Target, a bacterial lipoyl-binding domain-containing protein (possibly a single domain of it): MATDILLPKIGFSMTEAQIAEWLAEDGAQVEEGQPLYLLEADKSANEVESPASGTLRIIAQPGETYEVGTVLGTIE

Starting minibinder, 80 residues: GEEIEVELLEVHDKYYIIRVVVRMVEPSGRVREPEWEVMVDKNGNIIGYLNASVEPGIERDFMYLKDRIEEKVKELIKNQ

Here is the predicted structure of the unmutated complex.
Amino acid sequence: MATDILLPKIGFSMTEAQIAEWLAEDGAQVEEGQPLYLLEADKSANEVESPASGTLRIIAQPGETYEVGTVLGTIE
Amino acid sequence: GEEIEVELLEVHDKYYIIRVVVRMVEPSGRVREPEWEVMVDKNGNIIGYLNASVEPGIERDFMYLKDRIEEKVKELIKNQ
Repeated sequence: MATDILLPKIGFSMTEAQIAEWLAEDGAQVEEGQPLYLLEADKSANEVESPASGTLRIIAQPGETYEVGTVLGTIE
Repeated sequence: GEEIEVELLEVHDKYYIIRVVVRMVEPSGRVREPEWEVMVDKNGNIIGYLNASVEPGIERDFMYLKDRIEEKVKELIKNQ
């Protein structure tokens, strides 16, 4: 069973954000609540936590901009 | 008790944006109405939220009410 990691809306006017960096490696075991990546939106950087425990599969690339709700990766 | 109201604001392919307002009456009789904008996936799982009112303790209020908010959200989106 896989859980999608969706880009969260962290600002009221926000429609997109940049992934500054991932804080865990592709294929790593992660736990629910563990910081996974830094999201840069509207001049601020925010740690985003894993929504589930499991194996991280990274899809989104650092330095790229994605719309709110884009699948950034999965937890399997 | 607490009264939770939810309102569907946006419908997207993979998620919803939902307005949540809770009316809380403290033992002192003080009334507080914390408000959030909540992003949920199509199954009603909370992906993230924003504080939509300016109140001390609003983050703690959300964590306290999270399971009940999620129940109300799941009921709301069932009718979509």

The site on the target comprised strand residues D4 and L6, a loop running through L7, P8, K9, I10, G11 and F12, and the further loop residues V68, G69 and V71. All structures and binding effects here were computed, and only experiments could confirm them. The starting binder, which had no reliable placement on the target, was the first incumbent, the best design so far to which substitutions were applied.

Design 1 changed E to T at position 35 and Y to F at position 49, in the binder's fourth and fifth strands, and was predicted to bind more weakly. It removed a charge and a hydroxyl group, but with neither version docked convincingly, no contacts could explain the decline.

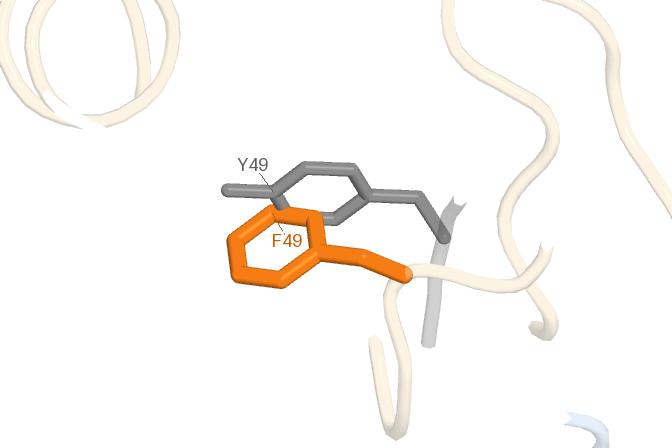
Y to F at position 49, with no target residue near enough to draw; close-ups show old side chains in gray, new ones in orange and target residues in blue. Each close-up shows one of several predicted models, with close polar atoms joined by dashes; the text counts only contacts that most of the models share.

Design 2 paired E to Y at position 10 with E to I at position 37, which was predicted to destabilize the complex. Exchanging acids on the first and fourth strands for more hydrophobic residues left the binder's placement uncertain and the loss unexplained.

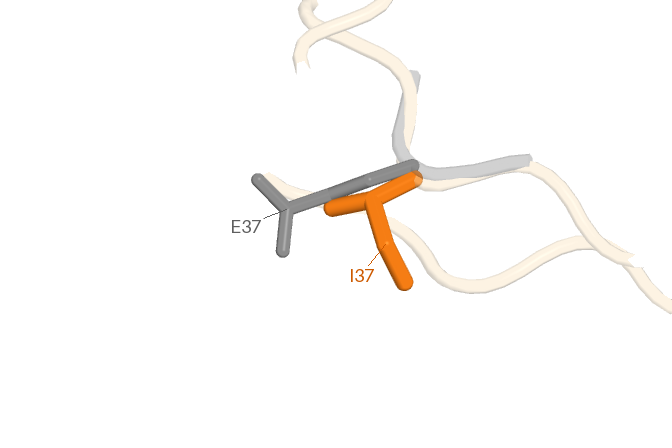
E to I at position 37, with the old binder laid onto the new pose and no target residue within drawing range.

With E to D at position 10 and I to N at position 47, design 3 was also predicted to bind more weakly than the start. One substitution shortened an acid and the other made a fifth-strand residue polar. There was still no dependable interface to interpret.

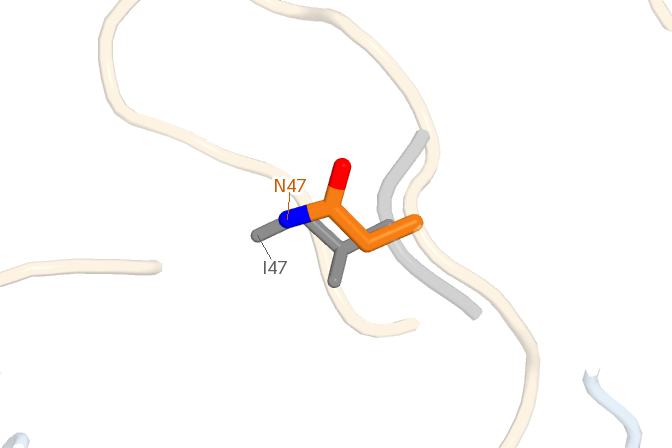
I to N at position 47, with the old binder superimposed on the new pose and no target residue close enough to show.

Design 4 changed L to F at position 50 and N to P at position 51, both in the fifth strand, and the modelled interface improved greatly. The binder now took a defined position, with its F50 lying against target K9, I10, G11 and F12. A flat aromatic ring plausibly suited this loop, where glycine leaves the backbone accessible. Binder P51 made no consistent target contact, though it may have restricted the local backbone, so credit could not be divided. Both substitutions were carried forward in the new incumbent.

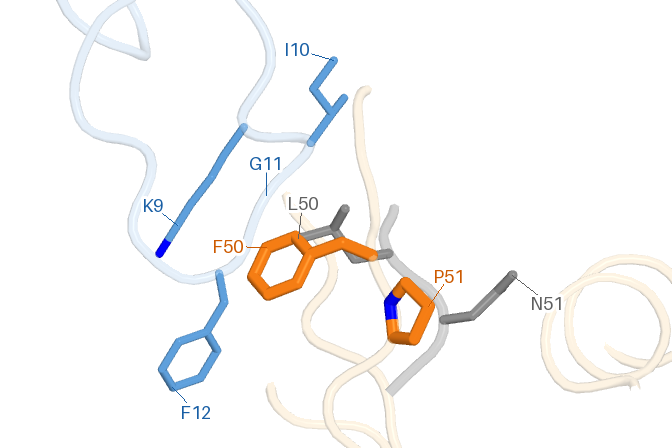
L to F at position 50 and N to P at position 51, with target K9, I10, G11 and F12.

In design 5, Y to L at position 15 and E to A at position 37 were predicted to destabilize the complex severely. In the incumbent, binder loop residue Y15 rested against target V68 and G69, while binder E37 formed a salt bridge with target K9. The variant could no longer be placed reliably, perhaps because it gave up a broad ring and a charge pair together.

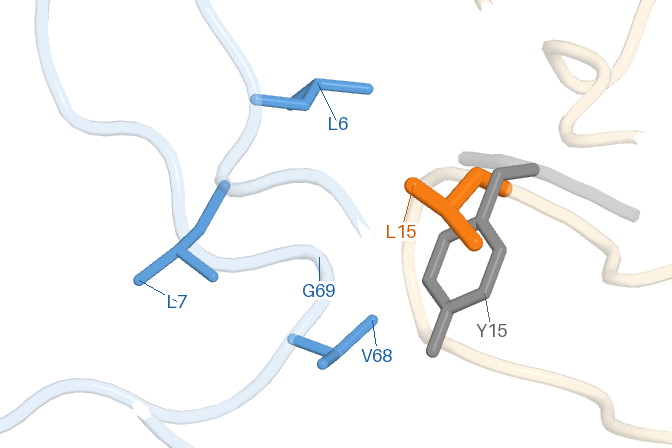
Y to L at position 15, with target L6, L7, V68 and G69.

Design 6 carried K to R at position 14 and E to L at position 37, and was predicted to bind more weakly. Binder loop residue K14 had paired with target D4 while touching target L6 and V71. Arginine kept the nonpolar contacts but, despite its positive charge, lost the salt bridge. Binder L37 traded the salt bridge to target K9 for contact with target F12, which apparently did not make up for the lost charge pairing.

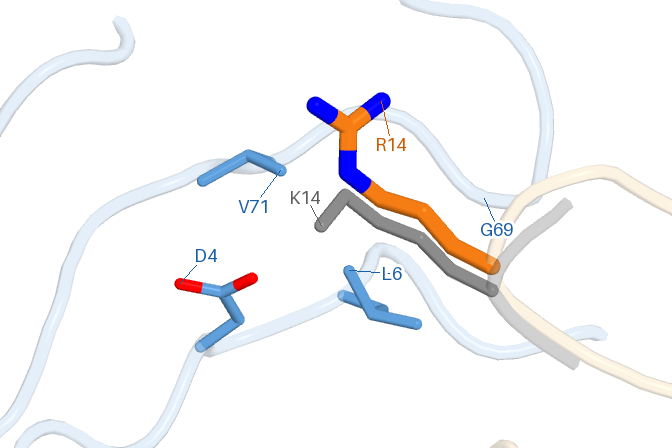
K to R at position 14, with target D4, L6, G69 and V71.

Design 7 combined Y to Q at position 15 with F to I at position 50, and the modelled interface deteriorated sharply. The incumbent's rings had covered target V68 and G69 and the stretch from K9 to F12. Without them no clear docking remained, suggesting that polar glutamine, branched isoleucine or both were poor substitutes for a flat surface.

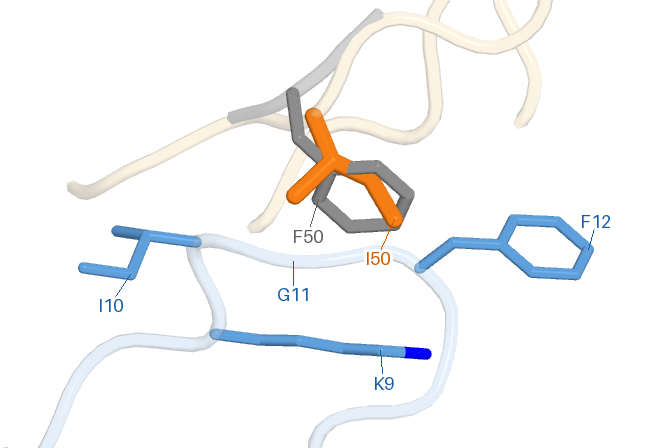
F to I at position 50, with the variant laid onto the earlier pose beside target K9 to F12.

Y to T at position 15 and M to I at position 39 gave design 8, which was predicted to bind far more weakly. Binder M39, on the fourth strand, had reached target P8, K9 and V68, linking both loops of the site beside binder Y15. The binding arrangement became uncertain, possibly because the shorter, beta-branched replacements lacked that reach.

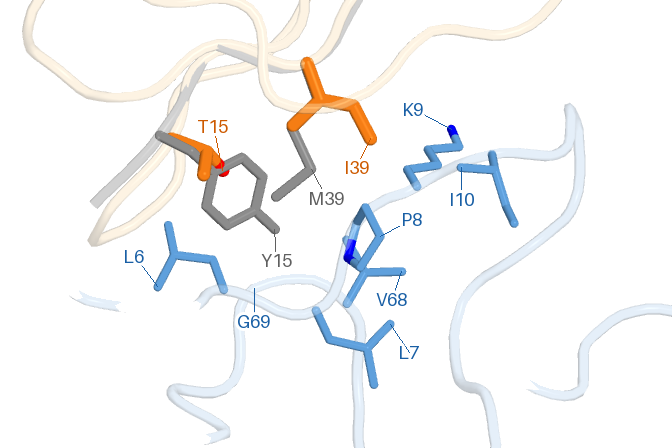
M to I at position 39 and Y to T at position 15, overlaid on the earlier pose with target L6 to I10, V68 and G69.

Design 9 changed I to L at position 47 and F to L at position 50, a pair predicted to destabilize the complex strongly. Binder I47 had leaned on target L6, and binder F50 on the adjoining target loop. Both positions stayed hydrophobic, yet the defined placement vanished, so shape seemed to matter. Binder P51 was not enough to preserve it in this combination.

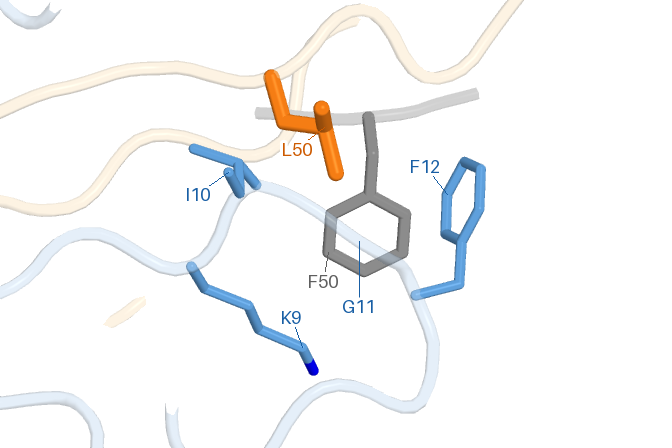
F to L at position 50, with target K9, I10, G11 and F12.

In design 10, with E to L at position 37 and M to Y at position 39, the modelled interface deteriorated badly. The salt bridge to target K9 and methionine's contacts with target P8, K9 and V68 gave way to an unsettled complex. Design 6 had stayed docked with the same leucine, hinting that the bulky tyrosine fitted poorly, although it was never tested alone.

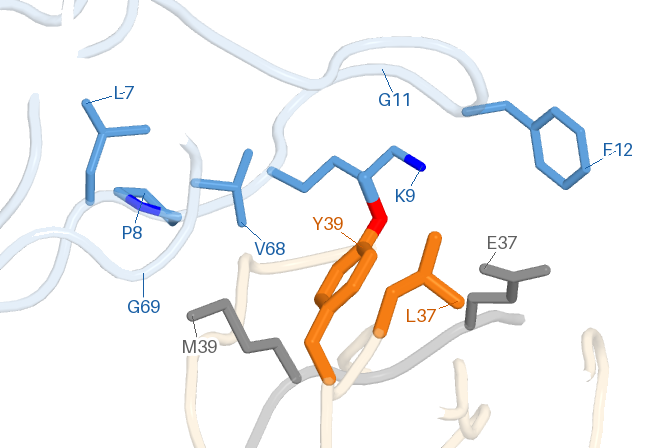
M to Y at position 39 and E to L at position 37, with target residues including P8, K9, F12 and V68.

Design 11 introduced M to G at position 39 and I to V at position 47, and was predicted to bind much more weakly. Both substitutions trimmed nonpolar side chains, which between them had met target L6, P8, K9 and V68. No trustworthy docking survived, perhaps through lost packing or because glycine loosened the strand. Design 4 remained the incumbent.

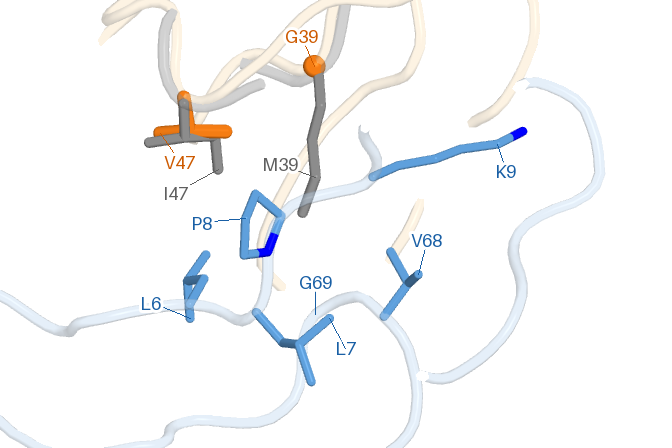
M to G at position 39 and I to V at position 47, overlaid on the earlier pose with target L6 to K9, V68 and G69.

Design 12 changed G to S at position 48 and K to R at position 66, and the pair was predicted to stabilize the complex substantially. Binder G48, in the fifth strand, had only grazed target P8, K9 and I10, whereas S48 formed a hydrogen bond to the backbone of target K9. Neighboring binder I47 also gained contact with target P8. Position 66, in the binder's helix, had no lasting target contact before or after. The hydrogen bond was therefore the likelier explanation, though no variant separated the substitutions. Both were kept, and this design became the incumbent.

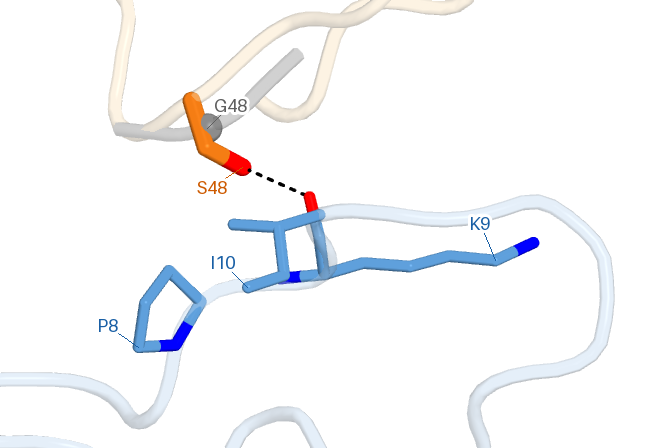
G to S at position 48, with target P8, K9 and I10.

F to W at position 50 and A to W at position 52 made design 13, whose modelled interface deteriorated markedly. Binder W50 still met target I10, G11 and F12 but lost K9. In the following binder loop, W52 touched only target F12, as alanine already had. The larger rings found no new partners and may have crowded the fit.

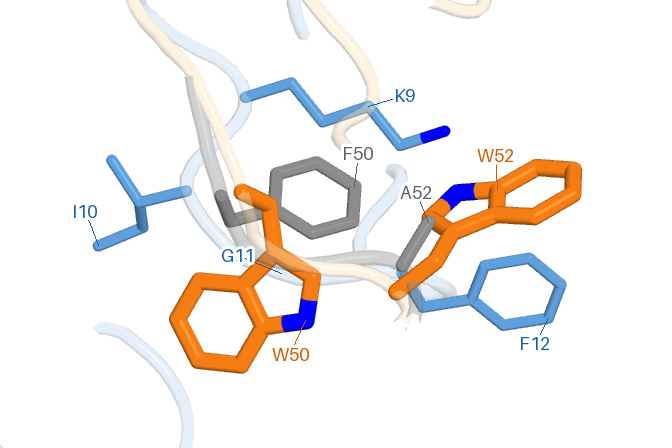
F to W at position 50 and A to W at position 52, with target K9 to F12.

Design 14, with S to L at position 48 and A to L at position 52, was predicted to bind far more weakly. Leucine had no hydroxyl to offer the backbone of target K9, and it added bulk where alanine had met target F12. The binder lost its defined placement, consistent with limited room at one or both positions.

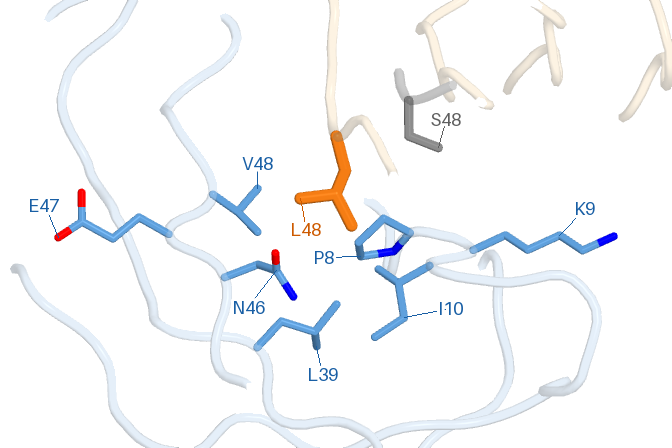
S to L at position 48, with target P8, K9, I10, L39, N46, E47 and V48.

In design 15, M to A at position 39 and F to T at position 50 were predicted to destabilize the complex greatly. The original side chains had together covered target P8 through F12, plus V68. Their small replacements probably supplied too little surface, and the docking became unreliable.

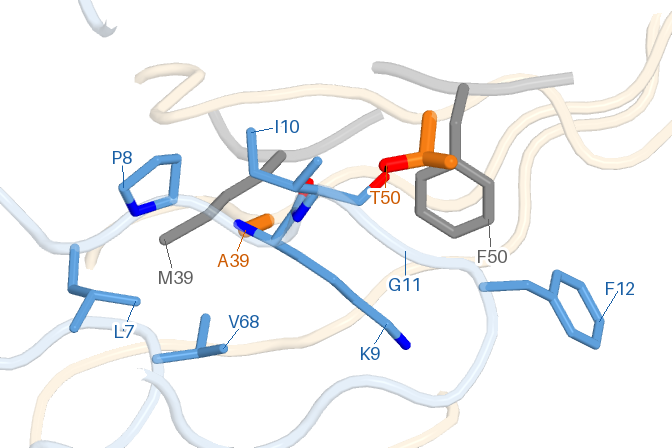
F to T at position 50 and M to A at position 39, with target L7 to F12 and V68.

Design 16 changed E to M at position 37 and F to M at position 50, and the modelled interface deteriorated. Binder M50 retained phenylalanine's partners, target K9 through F12, perhaps because its flexible chain could follow the loop. Binder M37 touched target F12 instead of pairing with K9, and binder Y15 lost a contact with target L6. As in design 6, nonpolar contact seemed a poor exchange for the salt bridge, though the accompanying substitution could also have contributed.

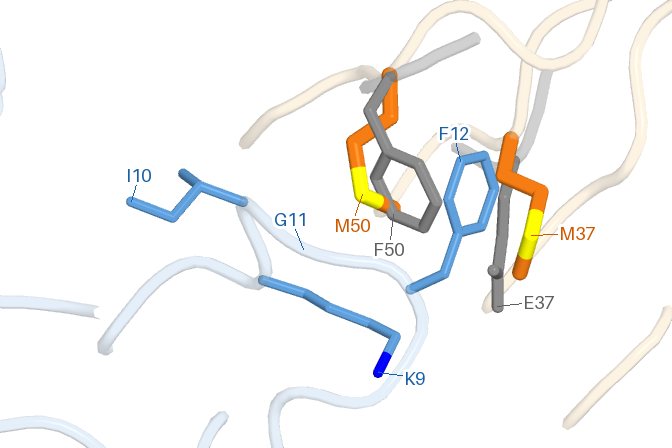
F to M at position 50 and E to M at position 37, with target K9 to F12.

Design 17 combined K to D at position 14 with V to P at position 54, and was predicted to bind much more weakly. Binder D14 lost the salt bridge to target D4 and the contact with V71, and only brushed target L6, from which binder Y15 also withdrew. A short acid near target D4 was plausibly repelled. Binder loop position 54 had no persistent target contact in either form, but an indirect effect of proline remained possible.

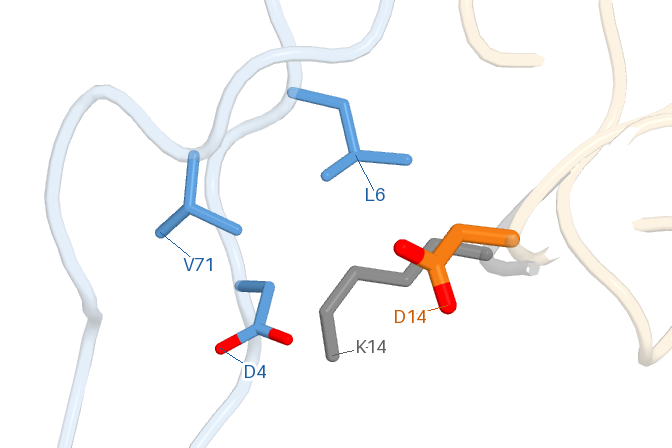
K to D at position 14, with target D4, L6 and V71.

Design 12 was the best overall, with a confidently modelled interface, and was predicted to bind far more tightly than the start. It carried G to S at position 48, L to F at position 50, N to P at position 51 and K to R at position 66.

Final sequence: GEEIEVELLEVHDKYYIIRVVVRMVEPSGRVREPEWEVMVDKNGNIISYFPASVEPGIERDFMYLRDRIEEKVKELIKNQ

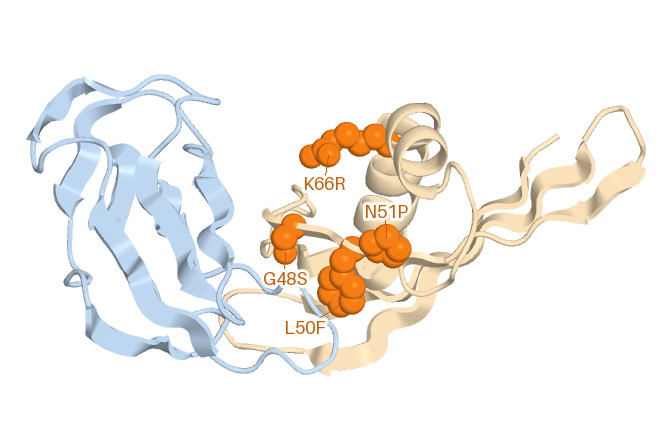
The whole final complex, with the target in pale blue, the binder in pale orange and side chains that differ from the start as orange spheres.

The predictions favored a binder that followed the target's P8 to F12 loop closely. That meant phenylalanine at binder position 50 along the loop, a small hydrogen-bonding serine at 48 for the backbone of target K9, and a compact alanine at 52 beside target F12. Flexible methionine at binder position 39 linked that loop to target V68, and isoleucine at 47 covered target L6 and P8. Tyrosine at binder position 15 lay against target L6, V68 and G69 and hydrogen bonded to the V68 backbone. Complementary charges completed the interface, binder K14 with target D4 and binder E37 with target K9.

Since substitutions came in pairs, these individual preferences remained inferences. The predictions disfavored designs that broke the salt bridges, replaced the rings at 15 or 50, shrank or reshaped the side chains at 39 and 47, or added bulky residues at 48 and 52.